User: The target is an antitoxin Xre/MbcA/ParS toxin-binding domain-containing protein from Hyphomicrobiales.

Target sequence: MTYSGRPAPDTDAAQLLLDNNAKARALFFAEWPCLTSMQISEAAVHGSKNPSMATSRWKSGGKIFSVEHKGMEFFPAFQFQDGQPHETIGRVLSVLGKRKTGWQMAFWLTSPNGWLDGKRPAECLNDVDAVVGAAAEEAQTIVG

Starting antibody Fv, numbered sequentially along each chain (H: heavy, L: light): VH: QVQLQESGAELVRPGASVKLSCKASGYTGSWEADNWVKQRPGQGLEWIGNIFINIGYTNYNQKFKDKATLTVDKSSNTAYIQLSSPTSEDSAVYYCTRQDRLQFYWGQGTTLTVSA VL: DIQLTQSPALMSASPGEKVTMTCSASSSVEFFYWYQQKPRSSPKPWIYLASNLASGVPARFSGSGSGTSYSLTISSMEAEDAATYYCQQRNQTPQTFGGGTKLELK

A model of the two together, with the target as the first chain:
């Protein structure tokens, strides 16, 4: 991965931050399968009338989120159920989506959460009220 | 505990389509893709493809796109690979493998023998 | 396709000896893995993301590398380490494996 070529005023500190983010993102991709928008569109095509715009429509509608890596957009696979966005993701995004970047959302969903007794939101999405409740608590922390 | 149980050894005639299965048990519901890997006797590992269980998207190694069909039955949590028109080149051990976060699980392998 | 070339194809080591094997990729990769396979057994995950030991892997193993050049090292050979080791990339489809390094006890 090439950088923009513009050095920071404190190059050592800026490089440490970039290295830590890069390690965290690499670990995320190793741990949590992701799909490109093209892959999602191909899966949706087999049963949908509007296949080419599915990811764009879902994202603009607040149903799914993406992360960016090396100039490409990726969609964590856990946010889908039965070929569609999981209801809980849309609910979480309605509470946190304007307060978190895609990567912040990805890390929140995949980190142990005290409001969920140490469970990761991404691993208990079918417990809709619990996960949305944890999102509401997170939103209060950000505002406060 | 996550376990992948593959179907038993198969002996088939050339051209007789065969379907191998891989049943997963014990996983906690994280999203996963089922991958299939071929290993011919005394040889290395070849990735055939994968299927994303909850969205149905399949990736195929181009080498196998006309040979293998990957499917999943979500109600039984079973993945399948169907091999069309088997030849002696298809005689191998077929492994299924799945990921649960950083844990990678492999089935015990299914030996397919294509006889003359 | 990304080709992975493992070297050497076959090697042997005495107990206590340091072992190093390599895997080179035809283009830069990021998601890089190692597997151990013993006869009549399925491959076992051994090292993920180039340098992280899988659960249950002895601390004498280590992995390193980035880009196109990767290595697996055993600091002190044990008899149970005799096996074939495979590298794998998951950066792009088709995912590919190296041809393997067979490590024998001398």
């Amino acid at each position: 991965m090439t950088y923009s070529g513009r050095p920071a005023p404190d190059t050592d500190a800026a490089q440490l931050l970039l290295d830590n983010n890069a390690k965290a993102r690499a670990l995320f991709f190793a741990e949590w399968p992701c799909l490109t928008s093209m892959q999602i569109s191909e899966a949706a095509v087999h049963g949908s009338k509007n296949p080419s715009m599915a990811t764009s429509r879902w994202k603009s509608g607040g149903k799914i989120f993406s992360v960016e890596h090396k100039g490409m957009e990726f969609f964590p696979a856990f946010q889908f159920q039965d070929g569609q966005p999981h209801e809980t993701i849309g609910r979480v995004l309605s509470v946190l989506g304007k307060r978190k970047t895609g990567w912040q959302m990805a890390f929140w969903l995949t980190s142990p959460n005290g409001w969920l007794d140490g469970k990761r939101p991404a691993e208990c999405l079918n417990d809709v009220d619990a996960v949305v409740g944890a999102a509401a608590e997170e939103a209060q922390t950000i505002v406060g | 505990q996550v376990q992948l149980q593959e179907s038993g050894a198969e002996l088939v005639r050339p051209g007789a389509s065969v379907k191998l299965s891989c049943k997963a048990s014990g996983y906690t519901g994280s999203w996963e893709a089922d991958n299939w890997v071929k290993q011919r006797p005394g040889q290395g590992l070849e990735w055939i493809g994968n299927i994303f269980i909850n969205i149905g998207y399949t990736n195929y190694n181009q080498k196998f796109k006309d040979k293998a069909t990957l499917t999943v039955d979500k109600s039984s949590n079973t993945a399948y690979i169907q091999l069309s028109s088997p030849t002696s080149e298809d005689s191998a051990v077929y492994y299924c493998t799945r990921q649960d976060r950083l844990q990678f699980y492999w089935g015990q392998g299914t030996t397919l023998t294509v006889s003359a | 396709d990304i080709q992975l070339t493992q070297s050497p194809a076959l090697m042997s080591a005495s107990p206590g000896e340091k072992v190093t094997m390599t895997c080179s990729a035809s283009s830069s990769v990021e998601f890089f893995y190692w597997y151990q396979q013993k006869p009549r057994s399925s491959p076992k995950p051994w090292i993920y993301l180039a340098s992280n030991l899988a659960s249950g892997v002895p601390a004498r193993f280590s992995g390193s590398g980035s880009g196109t050049s990767y290595s697996l090292t055993i600091s002190s050979m044990e008899a149970e380490d005799a096996a074939t080791y495979y590298c794998q990339q998951r950066n792009q489809t088709p995912q590919t494996f190296g041809g393997g390094t067979k490590l024998e006890l001398k």

Reply: All structures and binding effects here come from computation rather than measurement.

User: The first candidate makes H:F52→P and H:Y57→M in CDR-H2. H:F52 rests on target P33, L35 and A77; H:Y57 touches L35, Q39 and A43 and hydrogen-bonds to E42. Is predicted binding worse?

Reply: Yes, far worse. H:P52 makes no lasting contact, H:M57 keeps only target A43, and H:I55 loses I40. Removing both rings probably uncovers this largely hydrophobic patch. The starting design remains the baseline.

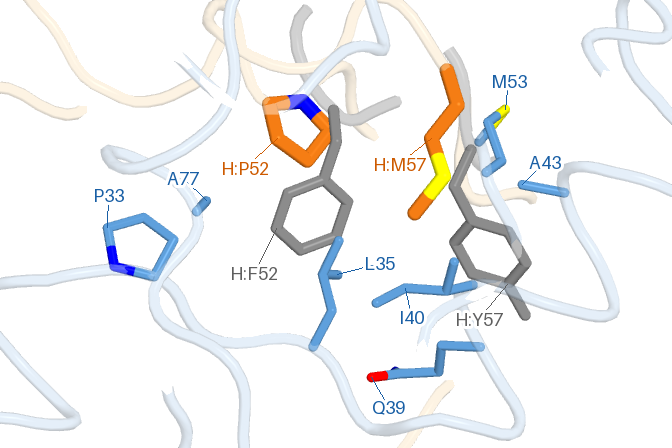
H:F52→P and H:Y57→M near target P33, L35 and A43, with old side chains gray, new ones orange and target residues blue. Only one of the repeated predictions is pictured each time, with dashes for its possible hydrogen bonds; the text counts only contacts that most of the models share.

User: H:E32, in CDR-H1, has no stable target contact. Is H:E32→Y likely to make the binder stickier?

Reply: Yes, likely stickier. H:Y32 settles against target W32, P33, A77 and F78, a nonpolar surface that plausibly suits a ring better than a carboxylate. This becomes the baseline.

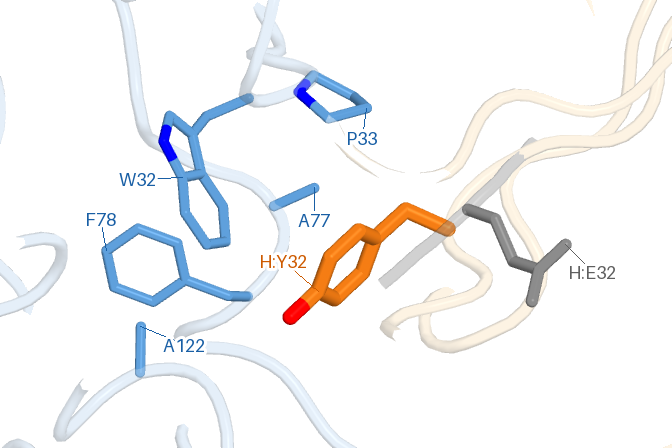
H:E32→Y beside target W32, P33, A77 and F78.

User: Next come H:I55→Y, H:Y57→Q, L:E30→Y and L:Y48→W. H:I55 contacts target L35, I40, A43, F80 and G83; H:Y57 contacts Q39, E42 and A43. L:E30 hydrogen-bonds to H69 and pairs with K70, while L:Y48 grazes L27. Rate the predicted effect: helps, hurts or neutral?

Reply: It hurts badly, and the baseline stands. No reliable pose emerges, so new contacts are unknown. Crowding at H:55 or losing the salt bridge could contribute.

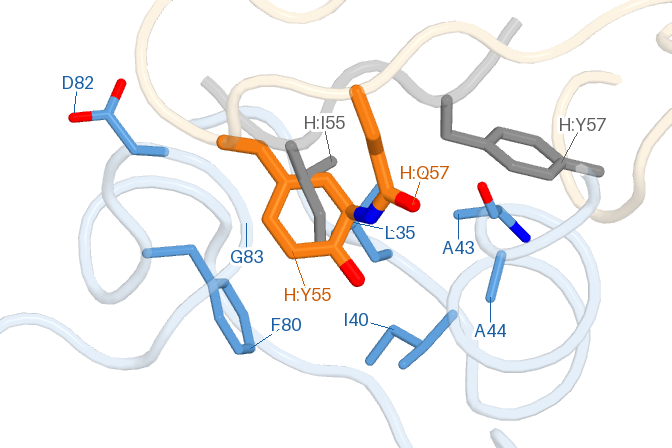
H:I55→Y and H:Y57→Q near target L35, I40, A43 and F80.

User: Consider H:I55→V, H:R101→K, L:F31→V and L:L49→N. H:I55 sits as before. H:R101, in CDR-H3, lies against target E31, W32 and R120, salt-bridging E31. L:F31 touches A26 and F29, and L:L49 touches L27 and A30. How does the computed favourability of binding change?

Reply: It drops sharply, leaving the baseline in place. The binder's placement is uncertain. Trimming several packing side chains at once may be too costly, but no single edit can be blamed.

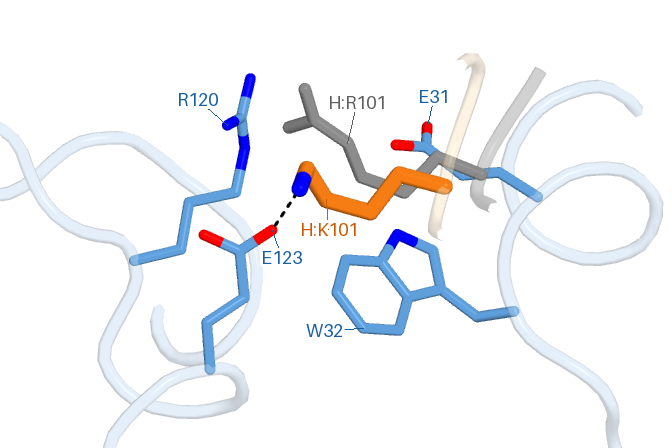
H:R101→K beside target E31, W32, R120 and E123.

User: In the baseline, neither H:W31 nor H:A33 holds a consistent contact. Tell me if H:W31→F with H:A33→P compromises predicted binding.

Reply: It doesn't; it strengthens it. H:F31 meets target W32, A77 and F78, and H:P33 meets target P33. H:Y32 and H:N54 gain hydrogen bonds to the backbone of E31 and A77, respectively, though H:Y32 loses F78 and H:Y57 its bond to E42. Together, the smaller ring and rigid proline may seat CDR-H1 better. Both join the baseline.

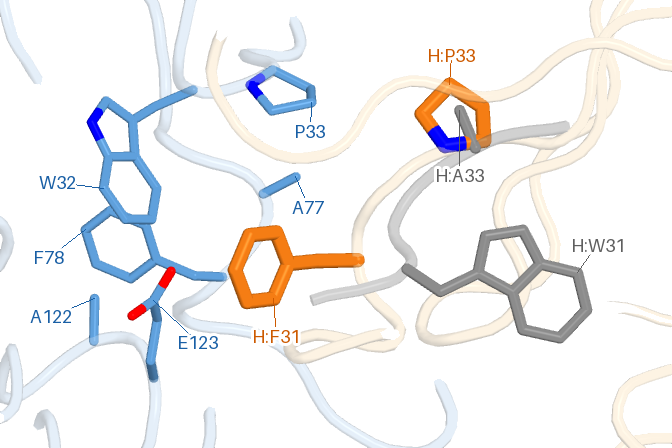
H:W31→F and H:A33→P near target W32, P33 and F78, with the old binder overlaid on the new pose.

User: Now take H:F31→L and H:N54→T. H:F31 has those new contacts, and H:N54 hydrogen-bonds to the backbone of target A77, F80, D82 and G83. Is this modelled as a worse binder?

Reply: Yes, it is, so neither edit is kept. H:L31 retains only target F78, and H:T54 only the backbone-to-backbone bonds with D82 and G83. Both seem to give up grip without replacing it.

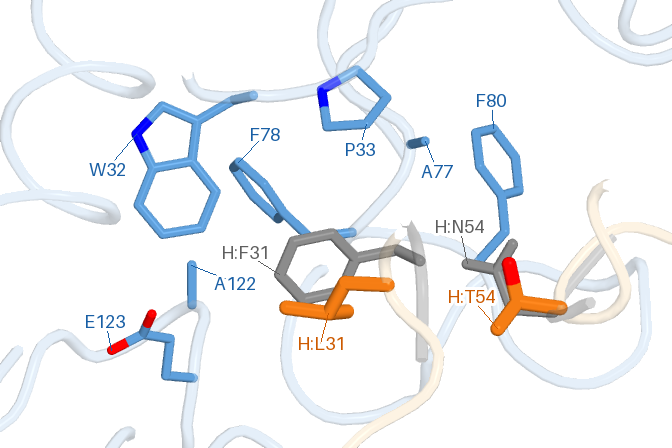
H:F31→L and H:N54→T near target W32, A77, F78 and F80.

User: Is H:N54→I alone, replacing that same hydrogen-bonding asparagine, likely to make it stickier?

Reply: No, likely unchanged, and the baseline stays. H:I54 keeps the backbone bonds to target D82 and G83 and leans on F80. H:F31 gains P33, while H:F52 loses A77. Hydrophobic packing may offset the lost side-chain hydrogen bonds.

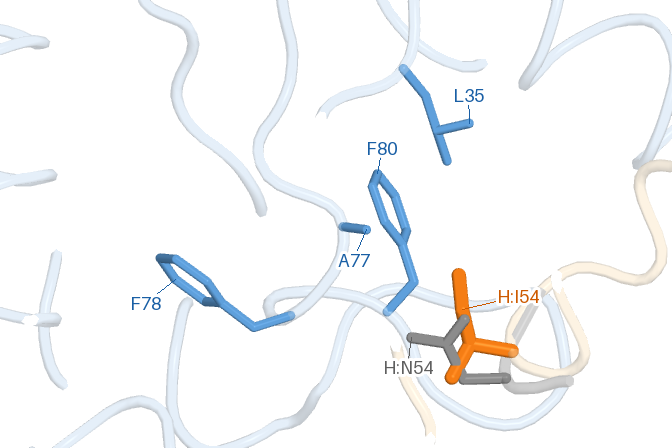
H:N54→I beside target A77, F78 and F80.

User: Rate the prediction for H:N54→M, H:G56→F, H:Y57→T and H:Q99→R. H:N54 has its same bonds, H:G56 has no steady partner, H:Y57 lies on target Q39, E42 and A43, and H:Q99 bonds to the A30 backbone.

Reply: The set hurts and is dropped. Yet H:M54 packs against target A77 and F80, and H:F56 against D82 and G83. H:T57 bonds to the Q39 backbone, and H:R99 to that of F29 and A30. These contacts don't readily explain the decline.

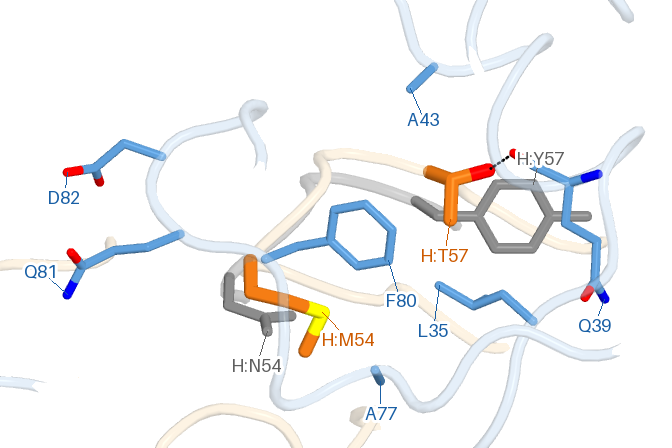
H:N54→M and H:Y57→T near target Q39, A43, A77 and F80.

User: H:I55 now nestles against target L35 and F80. How does H:I55→D affect the computed favourability of binding?

Reply: It falls steeply, with no dependable pose, so isoleucine stays. A charge among these hydrophobic residues would probably shed water without finding a partner.

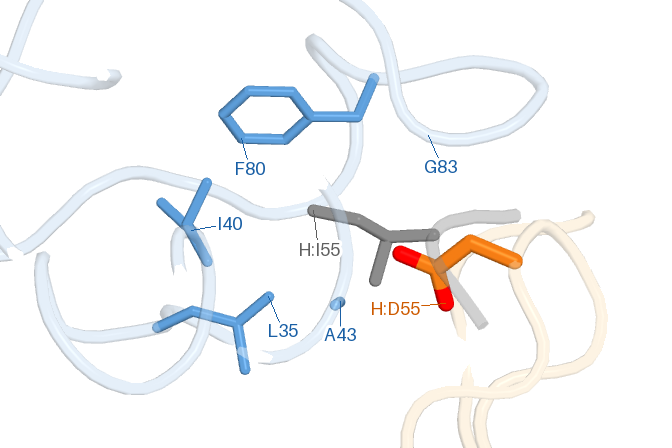
H:I55→D near target L35, I40 and F80, with the variant overlaid on the earlier design's pose.

User: Another candidate combines H:I55→L, H:Y57→V, L:E30→D and L:F31→L. The heavy residues sit as just described. L:E30 reaches target A26, H69 and K70, and L:F31 covers A26 and F29. Is predicted binding compromised?

Reply: No, it is about the same, and the baseline holds. H:L55 touches target F80 and G83, H:V57 touches L35 and A43, and L:L31 touches F29 and A30. H:N59 gains a hydrogen bond to Q39, but the shorter L:D30 only skims its partners. Gains and losses may cancel.

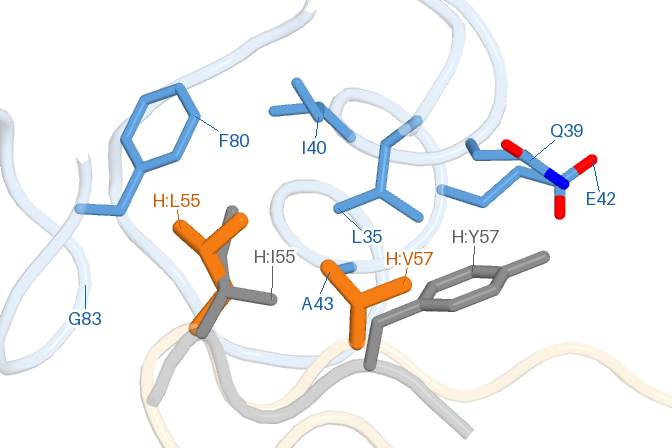
H:I55→L and H:Y57→V near target L35, Q39, A43 and F80.

User: In CDR-L1, L:F31 contacts target A26 and F29, and L:Y33 brushes A30. Is binding expected to be worse after L:F31→Y and L:Y33→G?

Reply: No, about the same, so the baseline is unchanged. L:Y31 bonds to the target A26 backbone and rests on F29 and A30, while L:G33 has no steady contact. H:F31 gains P33, but L:E30 loses A26 and L:L49 loses L27, perhaps an even trade.

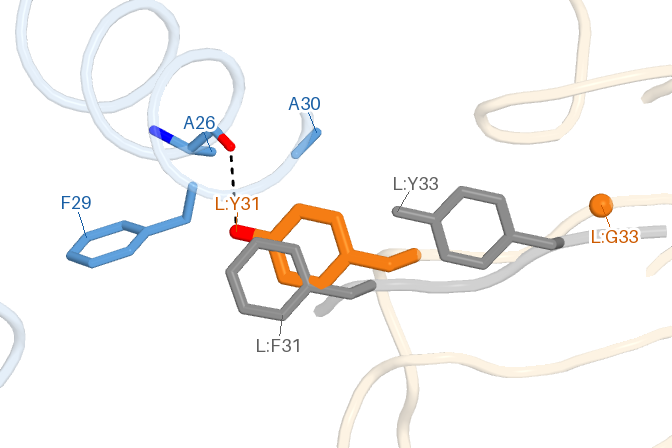
L:F31→Y and L:Y33→G beside target A26, F29 and A30.

User: Take H:Y57→V, L:F31→L, L:R90→E and L:N91→D. H:Y57 lies on target Q39, E42 and A43, and L:F31 on A26 and F29; the two CDR-L3 residues have no lasting contact. Is the binder likely to be stickier?

Reply: Yes, likely stickier, and all four enter the baseline. H:V57 fits against target L35, Q39, I40 and A43, and H:N59 again bonds to Q39. L:L31 covers A26, F29 and A30, though L:E30 loses A26. L:E90 and L:D91 still lack steady contacts. Compact hydrophobes may fit better, but these two also appeared in a neutral candidate, so credit stays with the combination.

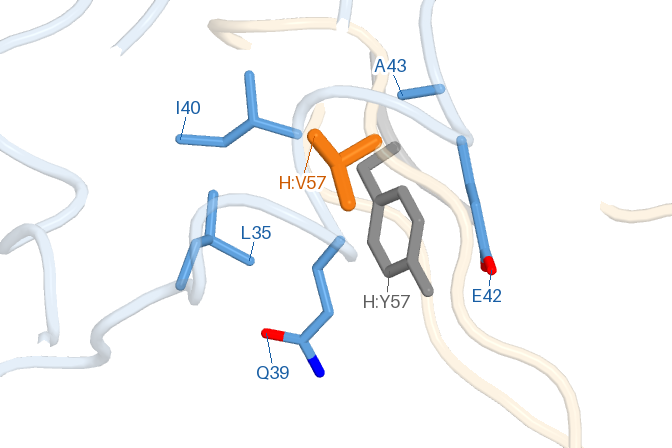
H:Y57→V beside target L35, Q39, I40 and A43.

User: H:F104 only grazes target A30, and L:T93 only grazes Q39. In the predictions, do H:F104→I and L:T93→L help, hurt or neither?

Reply: They are neutral and are not kept. H:I104 has no stable contact and L:L93 still just brushes target Q39. Both positions seem too peripheral to matter much.

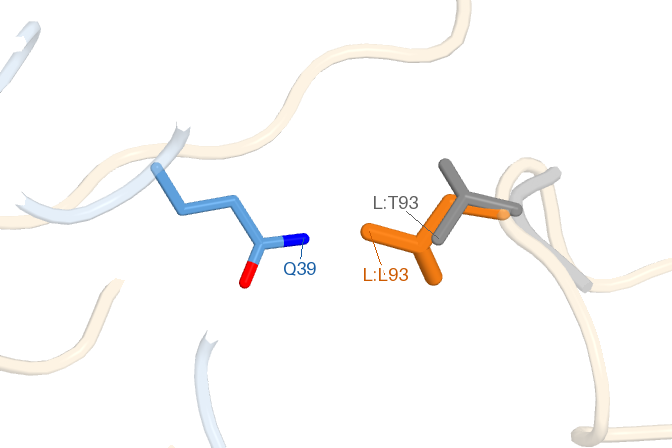
L:T93→L beside target Q39.

User: H:G56 skims target A43. H:R101 lies against E31, W32 and the like-charged R120, now salt-bridging E123. What do H:G56→D and H:R101→H do to the computed favourability of binding?

Reply: It goes down greatly, and the baseline stays. The pose changes: H:D56 grazes target H46, while H:H101 packs against F29, A30 and E31, bonding to the backbone of the first two. Losing arginine's reach and salt bridge may matter, as may replacing a flexible glycine.

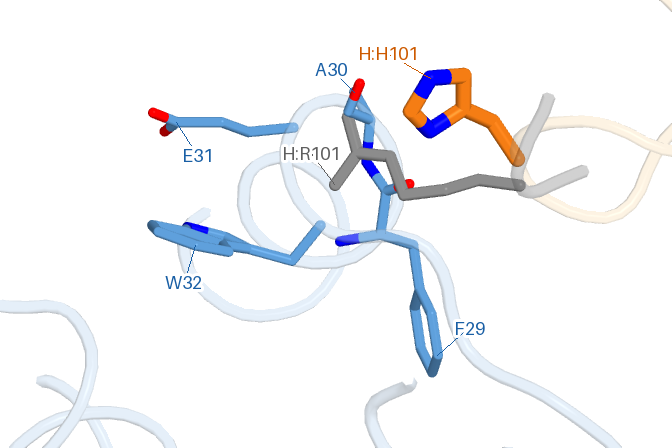
H:R101→H near target F29, A30, E31 and W32, with the old binder overlaid on the new pose.

User: Which design is best overall?

Reply: The one carrying H:W31→F, H:E32→Y, H:A33→P, H:Y57→V, L:F31→L, L:R90→E and L:N91→D. It is predicted to bind far better than the start, with a confidently modelled interface.

Its sequence: VH: QVQLQESGAELVRPGASVKLSCKASGYTGSFYPDNWVKQRPGQGLEWIGNIFINIGVTNYNQKFKDKATLTVDKSSNTAYIQLSSPTSEDSAVYYCTRQDRLQFYWGQGTTLTVSA VL: DIQLTQSPALMSASPGEKVTMTCSASSSVELFYWYQQKPRSSPKPWIYLASNLASGVPARFSGSGSGTSYSLTISSMEAEDAATYYCQQEDQTPQTFGGGTKLELK

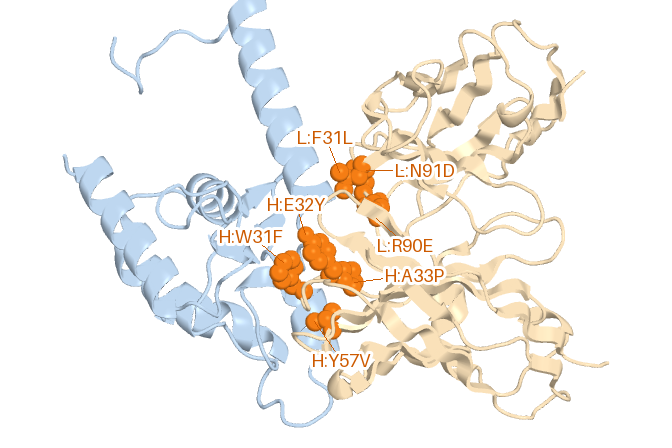
The whole final complex, with the target pale blue, the binder pale orange and side chains that differ from the start as orange spheres.

User: What does this target want from a binder?

Reply: The predictions favour covering its hydrophobic patches. Around target W32, P33, A77 and F78, they favour rings: H:F31, H:Y32, H:P33 and H:F52. Around L35, I40, A43 and F80, they favour branched hydrophobes at H:55 and H:57. L:L31, L:L49 and H:L102 cover the helix from A26 to A30.

Polar contacts complete the modelled interface. H:54 bonds backbone-to-backbone with target D82 and G83, as either asparagine or isoleucine, and H:N59 bonds to Q39. Salt bridges join H:K74 to D82, H:R101 to E123 and L:E30 to K70.

The clearest thing to avoid is a negative charge at H:55. Replacing H:F31, H:F52, H:G56 or H:R101 also looks unfavourable in the predictions, though those edits only appear alongside others.